# Binding a strand edge on an acyl-CoA thioesterase

An exposed β-strand offers a binder backbone hydrogen bonds, but those bonds say little about which side chains belong beside them. This site, on an acyl-CoA thioesterase from Ignavibacteriales, posed that problem with a mixture of charged, aromatic and aliphatic residues, flanked by a helix and a loop.

Target sequence: MTPDPSTELFELPIKIKPEDIDRLNHVNNTVYVRWVQDAAVAHWYHAATKEEAEKYLWVVIRHEIDYKYPAKSGDDIIAKTRVGTSTALAFERLTDIYRSSDNKLLASARTLWCPVDPKSLRPVRVTDETRKRFSVMKSEK

Starting 67-residue minibinder: MRKTIRSAAVFNEDTGLWDFNIVVRLYPGDDDDDYDDDDPNARVYEVSGSGTYLDFLAVDEAVQKAF

The predicted pose of the binder on its target:
């Protein structure tokens, strides 16, 4: 049985870098956006076949981020990400950012990813098989 | 302070450009439980535009940095 990314909760440990911290000892919002995207990319390449990984470029067409608590220097971070529902061109992903030491929820994100042609950046469709593997629709058969 | 930032881009086939919109909501509470997106006390800022995908990314980065 191959892994099924449509039901998987994928975890990515993250280290805060010195350049991520401003002079007030806070992690910048743009760093959270990067962490959300890093987790999605890591999950994609963990679960995608070689053919899928070579065929598709993914861009974010929507993200909604709830910034709940600041991350600070010295915190260990874990991102936990899973896929959600999809349309033909919009693939939902849900990502939560935690402080590892106490499992405090620092930020929660919903993103929509769109497959695009690498040269034109115009939206393209993925195969039905790839869509079923990377979205919550497997129960329908 | 809790905040949400919602960014969206839709490809416009007629222009070949991306239409985008970014909404920032700042919530004055300190409770880390659920929040209501329609909270009447939330301060709301909105930016809209059209351009390349890179234009969307640049505007989104600027908004993320500002809030």
């Amino acid at each position: 049985m191959t892994p099924d990314p449509s039901t998987e909760l994928f975890e990515l440990p993250i280290k805060i870098k010195p350049e991520d911290i401003d002079r007030l000892n806070h992690v910048n919002n743009t760093v959270y956006v990067r962490w959300v995207q890093d987790a999605a990319v890591a999950h994609w390449y963990h679960a995608a076949t070689k053919e899928e990984a070579e065929k598709y470029l993914w861009v974010v067409i929507r993200h909604e981020i709830d910034y709940k608590y600041p991350a600070k220097s010295g915190d260990d971070i874990i991102a936990k990400t899973r896929v959600g529902t999809s349309t033909a061109l919009a693939f939902e992903r849900l990502t939560d950012i935690y402080r590892s030491s106490d499992n405090k929820l620092l930020a929660s994100a919903r993103t929509l990813w769109c497959p695009v042609d690498p040269k034109s950046l115009r939206p393209v469709r993925v195969t039905d098989e790839t869509r079923k593997r990377f979205s919550v629709m497997k129960s329908e058969k | 302070m809790r905040k949400t930032i919602r960014s969206a881009a839709v490809f416009n086939e007629d222009t070949g450009l991306w239409d985008f919109n970014i909404v920032v909501r700042l919530y004055p509470g300190d409770d880390d439980d659920d929040y209501d997106d329609d909270d009447p006390n939330a301060r709301v800022y909105e930016v809209s535009g059209s351009g390349t995908y890179l234009d969307f990314l640049a505007v989104d980065e600027a908004v993320q940095k500002a809030f």

All structures and outcomes here were computed, and none was measured by experiment.

In the starting model, binder K3, I5, S7 and A9 paired through their backbones with target Y67, I65, H63 and I61. Binder F11 lay against target R122 and P123, while the binder's helix reached from target V59 and V60 to N29, T30 and V33. Each variant was compared with the baseline, the best design up to that point. Edits always refer to binder residues.

## D30I

The binder bearing D30I was predicted to stick to the target about as well as the baseline, which stayed in place. Neither aspartate nor isoleucine at this loop position touched the target consistently, probably leaving the interface indifferent to the lost charge.

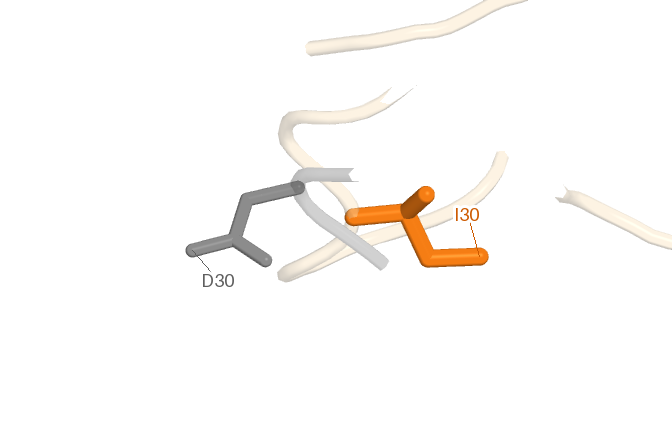
D30I, with no target residue near enough to draw; close-ups show old side chains in gray, new ones in orange and target residues in blue. In every panel, a dashed line is a polar contact in that particular model; some don't hold up in repeat predictions, and the text doesn't count them.

## F67Y

F67Y made an equivalent predicted binder and was not kept. Both rings at this terminal position only grazed target N29, so the added hydroxyl apparently had little to offer.

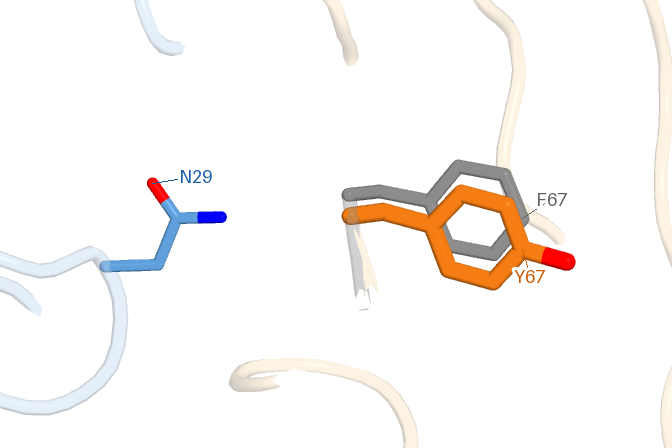
F67Y beside target N29.

## S7A

With S7A, predicted binding improved, and this variant became the baseline. Alanine preserved the first strand's backbone pairing and packing with target H63, and binder D60 now packed against that histidine too. Removing the serine hydroxyl may have let D60 settle closer.

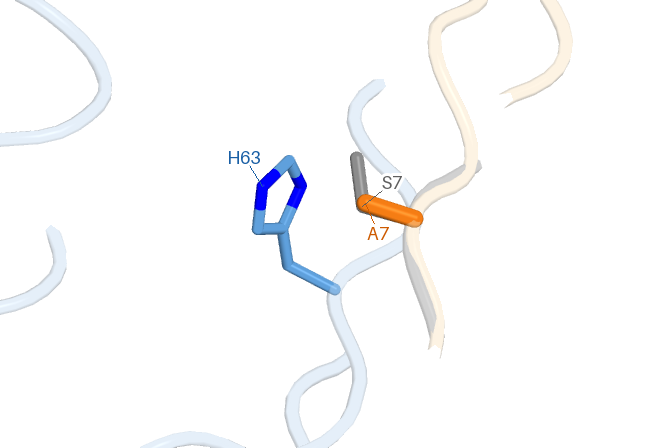
S7A beside target H63.

## F11K

The binder bearing F11K was expected to bind far worse and was discarded. Phenylalanine had rested on target R122 and P123, whereas the lysine variant could not be placed on the target reliably. Trading a flat, nonpolar ring for a positive charge near an arginine was a plausible cause.

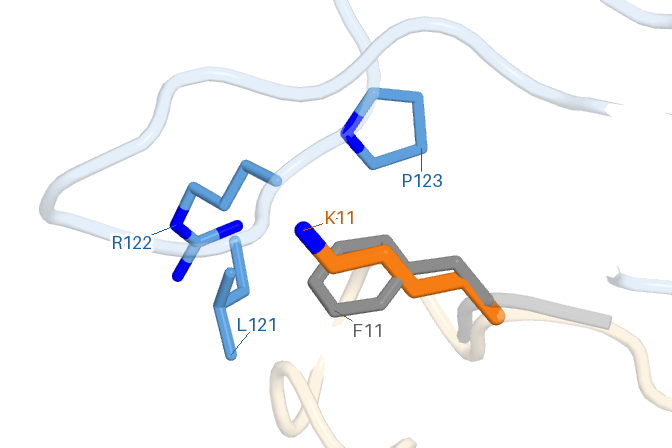
F11K laid onto the earlier design's pose, with target L121, R122 and P123.

## D32N

D32N left the binder's predicted strength about the same and was not adopted. Loop residue D32 had touched target Y69 and K104 in the starting model, but had no persistent partner in this baseline. Asparagine found none either.

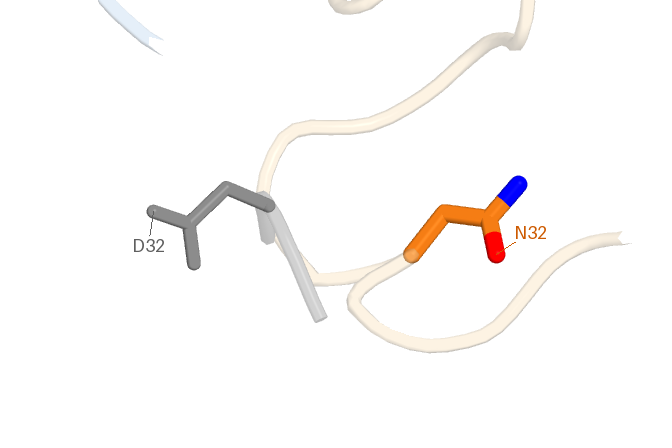
D32N, with the old binder laid onto the new pose and no target residue near enough to draw.

## I5G+E61H

Under I5G+E61H, modelled binding was essentially unchanged, so the baseline stood. Glycine kept the backbone pairing with target I65 but gave up packing on Y67, while the helix histidine pressed on target T30, which glutamate had only brushed.

Binder R6 gained a hydrogen bond to target I65's backbone and a salt bridge to D66. Binder E13 lost its salt bridge to target R122, and binder Q64 lost contacts with N29 and V33. Gains may have offset losses, but the edits could not be judged separately.

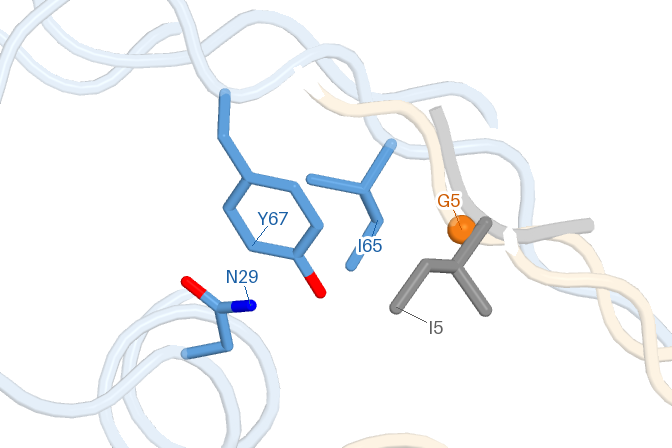
I5G with target N29, I65 and Y67.

## Q64L

The binder bearing Q64L was predicted to hold the target better and became the baseline. Glutamine on the binder's helix had packed on target V33 and hydrogen-bonded to Y67. Leucine gave up that bond, retained the backbone hydrogen bond to N29, and packed across N29, T30 and V33. Broader nonpolar coverage seemed to outweigh the polar contact.

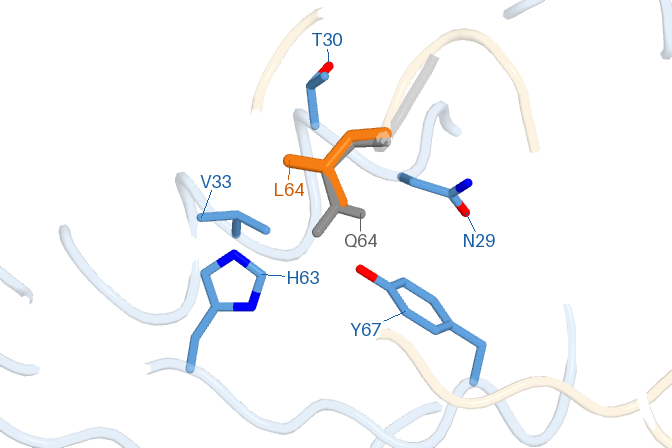
Q64L with target N29, T30, V33, H63 and Y67.

## K3E+F11W

K3E+F11W made a poorer predicted binder and was dropped. Glutamate kept lysine's contacts with target N29 and Y67, and tryptophan still lay on R122 and P123, but binder L64 lost its backbone hydrogen bond to N29. This variant could not distinguish the charge reversal from the larger ring.

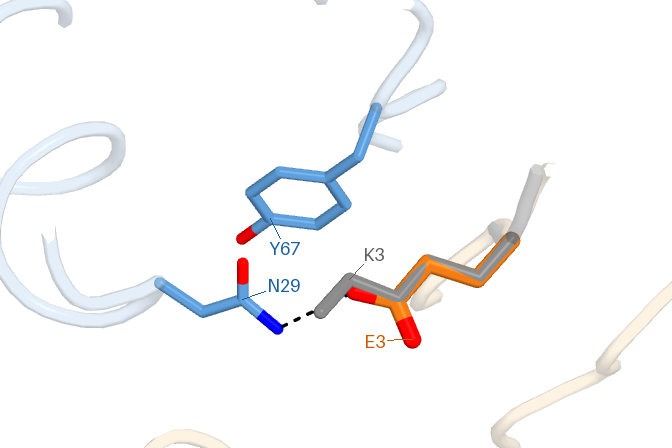
K3E with target N29 and Y67.

## D34P+Y35L

With D34P+Y35L, computed binding improved, and both loop edits were carried forward. Position 34 had no lasting target contact before or after. Y35 had only skimmed target D66 in the baseline, whereas leucine packed against it, and binder R6 formed a salt bridge to the same aspartate. Proline may have stiffened the loop or leucine may have fitted better; neither was tested alone.

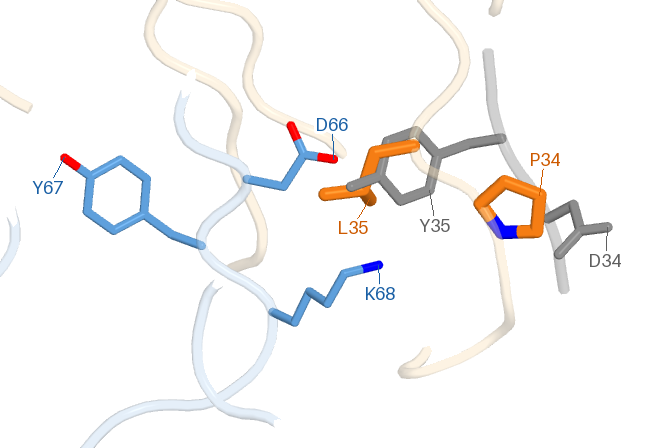
Y35L and D34P with target D66, Y67 and K68.

## I5K

The binder bearing I5K was predicted to stick far less well and was set aside. Lysine remained paired with target I65, but packed on H63 and I65 instead of Y67. Binder F67 gained a backbone hydrogen bond to target N29, while K3 lost its bond there, A7 lost its packing on H63, and D60 its hydrogen bond to H63. Since glycine had been tolerated alongside E61H, an intruding long, charged side chain seemed a likelier cause than the missing isoleucine.

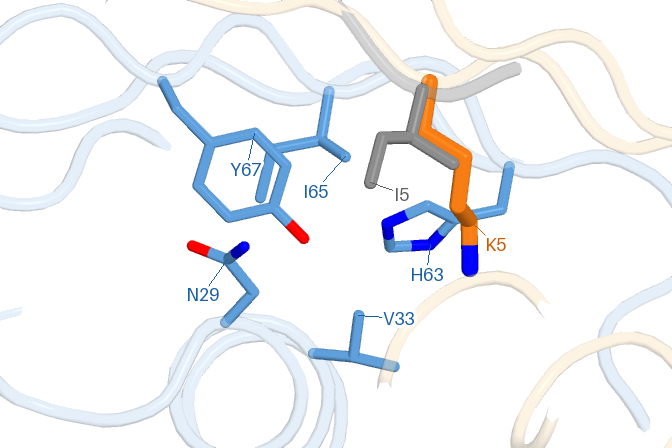
I5K with target N29, V33, H63, I65 and Y67.

## A7T

A7T made a far poorer binder in the predictions, so alanine stayed. Threonine kept the existing contacts and added a hydrogen bond to target H63, and binder K3 gained packing on N29. However, binder D60 no longer packed on H63. Together with the serine result, this suggested a tight space in which a hydroxyl or branch cost more than it returned.

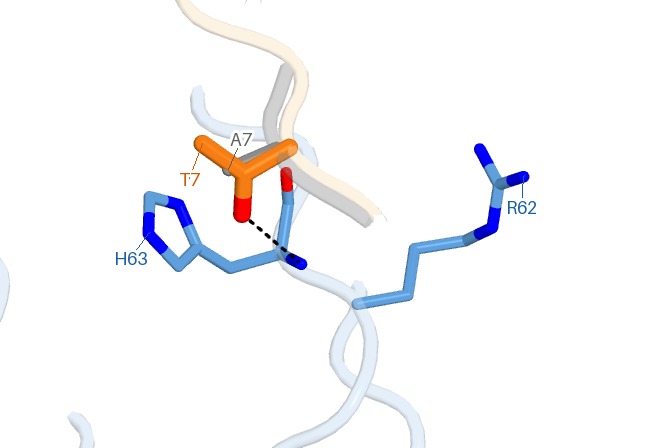
A7T with target R62 and H63.

## F11G

With F11G, modelled binding was compromised, and the edit was not retained. Glycine lost the packing on target R122 and P123, and binder W18 lost contact with P123 as well. The ring thus appeared useful in itself, although removing it cost less than lysine had on an earlier baseline.

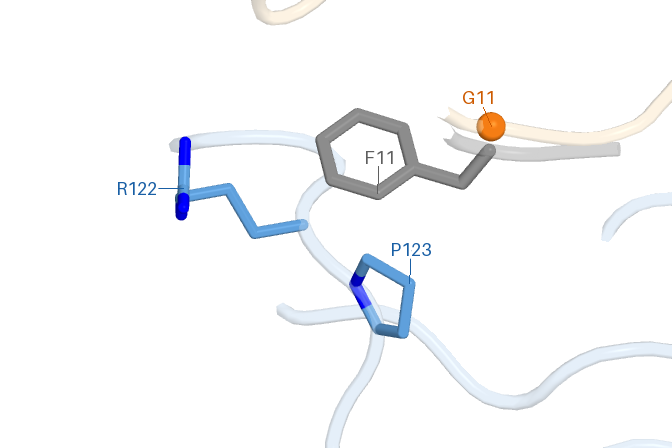
F11G with target R122 and P123.

## K3Q

The binder bearing K3Q was expected to bind worse and was passed over. Glutamine reproduced lysine's contacts with target N29 and Y67, yet binder L64 lost its hydrogen bond and packing with N29, and binder K65 came away from T30. Lysine may have helped seat the neighbouring helix.

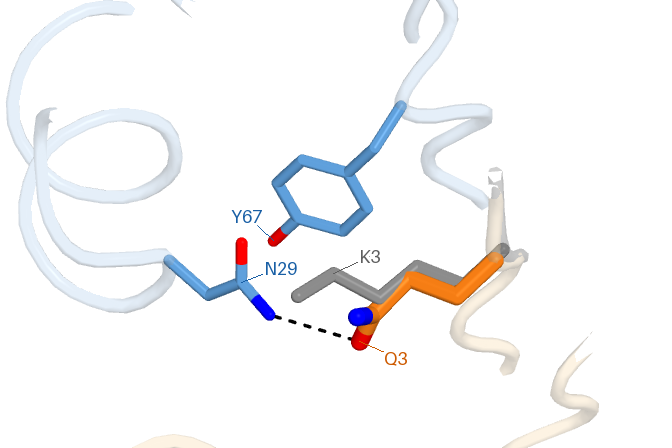
K3Q with target N29 and Y67.

## K3E

K3E alone made a far poorer predicted binder, and lysine was retained. Position 3 again kept its contacts, but binder L64 lost its hold on target N29, while F67 gained a backbone hydrogen bond there. The order of lysine, glutamine and glutamate suggested a preference for positive charge, though no salt bridge accounted for it. K3E+F11W had suffered less, but its different baseline prevented crediting tryptophan.

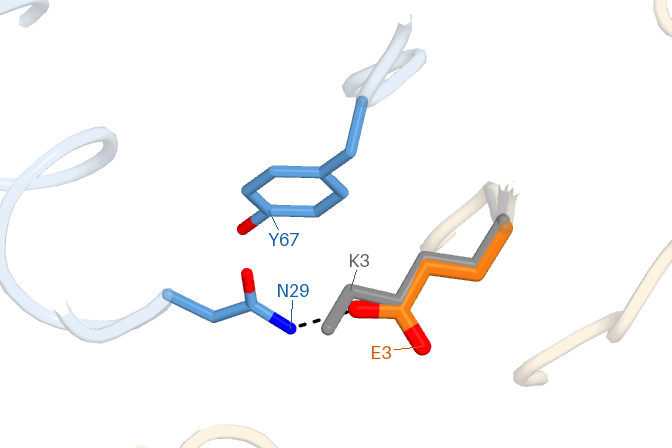
K3E with target N29 and Y67.

## S50A

With S50A, predicted binding improved, giving a new baseline. Neither residue, on the binder's third strand, made sustained contact with the target, so the contacts did not explain the gain.

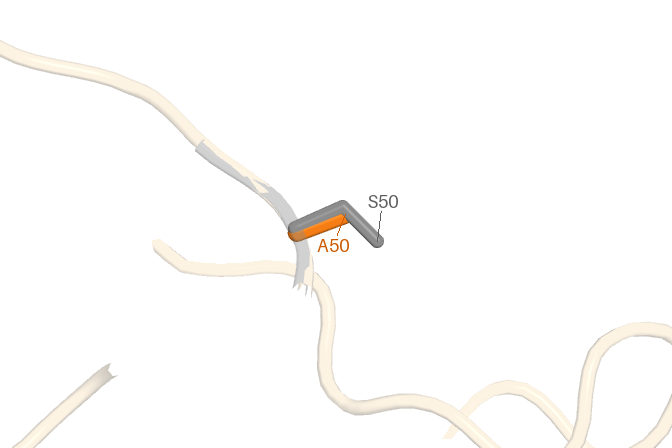
S50A, with no target residue near enough to draw.

## L64F

The binder bearing L64F was predicted to bind far worse, and leucine stayed. Phenylalanine still covered target T30 and V33, but left N29 and reached H63 and I65. Binder K3 and F67 gained contacts with N29, while D60 lost its packing on H63. The ring was probably too bulky for the space leucine filled.

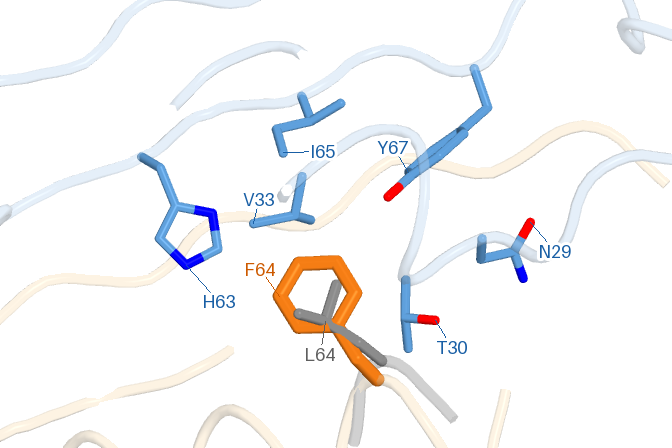
L64F with target N29, T30, V33, H63, I65 and Y67.

## The resulting design

The best design combined S7A, D34P, Y35L, S50A and Q64L. Its interface was modelled with confidence, and its predicted binding was far better than the starting design's.

Final sequence: MRKTIRAAAVFNEDTGLWDFNIVVRLYPGDDDDPLDDDDPNARVYEVSGAGTYLDFLAVDEAVLKAF

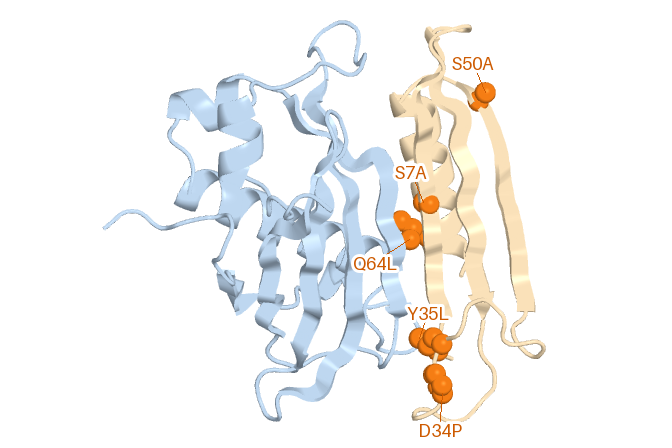
The final complex, with the target in pale blue, the binder in pale orange and side chains differing from the start as orange spheres.

## What this target wants

The predictions favored backbone pairing of binder positions 3, 5, 7 and 9 with the target strand from Y67 to I61. They preferred lysine at 3, alanine at 7 against target H63, phenylalanine at 11 over target R122 and P123, and a medium-sized aliphatic leucine at 64 on target N29, T30 and V33. Isoleucine suited position 5, though it may be dispensable. P34 with L35 helped as a pair, and A50 helped for unexplained reasons.

Binder R6 and E13 supplied salt bridges to target D66 and R122, W18 and Y53 packed around target V59 to I61, and D60 met H63, but none was varied.

The predictions disfavored glutamine or glutamate at 3, lysine at 5 or 11, glycine at 11, a hydroxyl-bearing side chain at 7 and phenylalanine at 64. An extra hydrogen bond or a larger side chain was no guarantee of better predicted binding, particularly when it disturbed neighbouring contacts with target H63 or N29.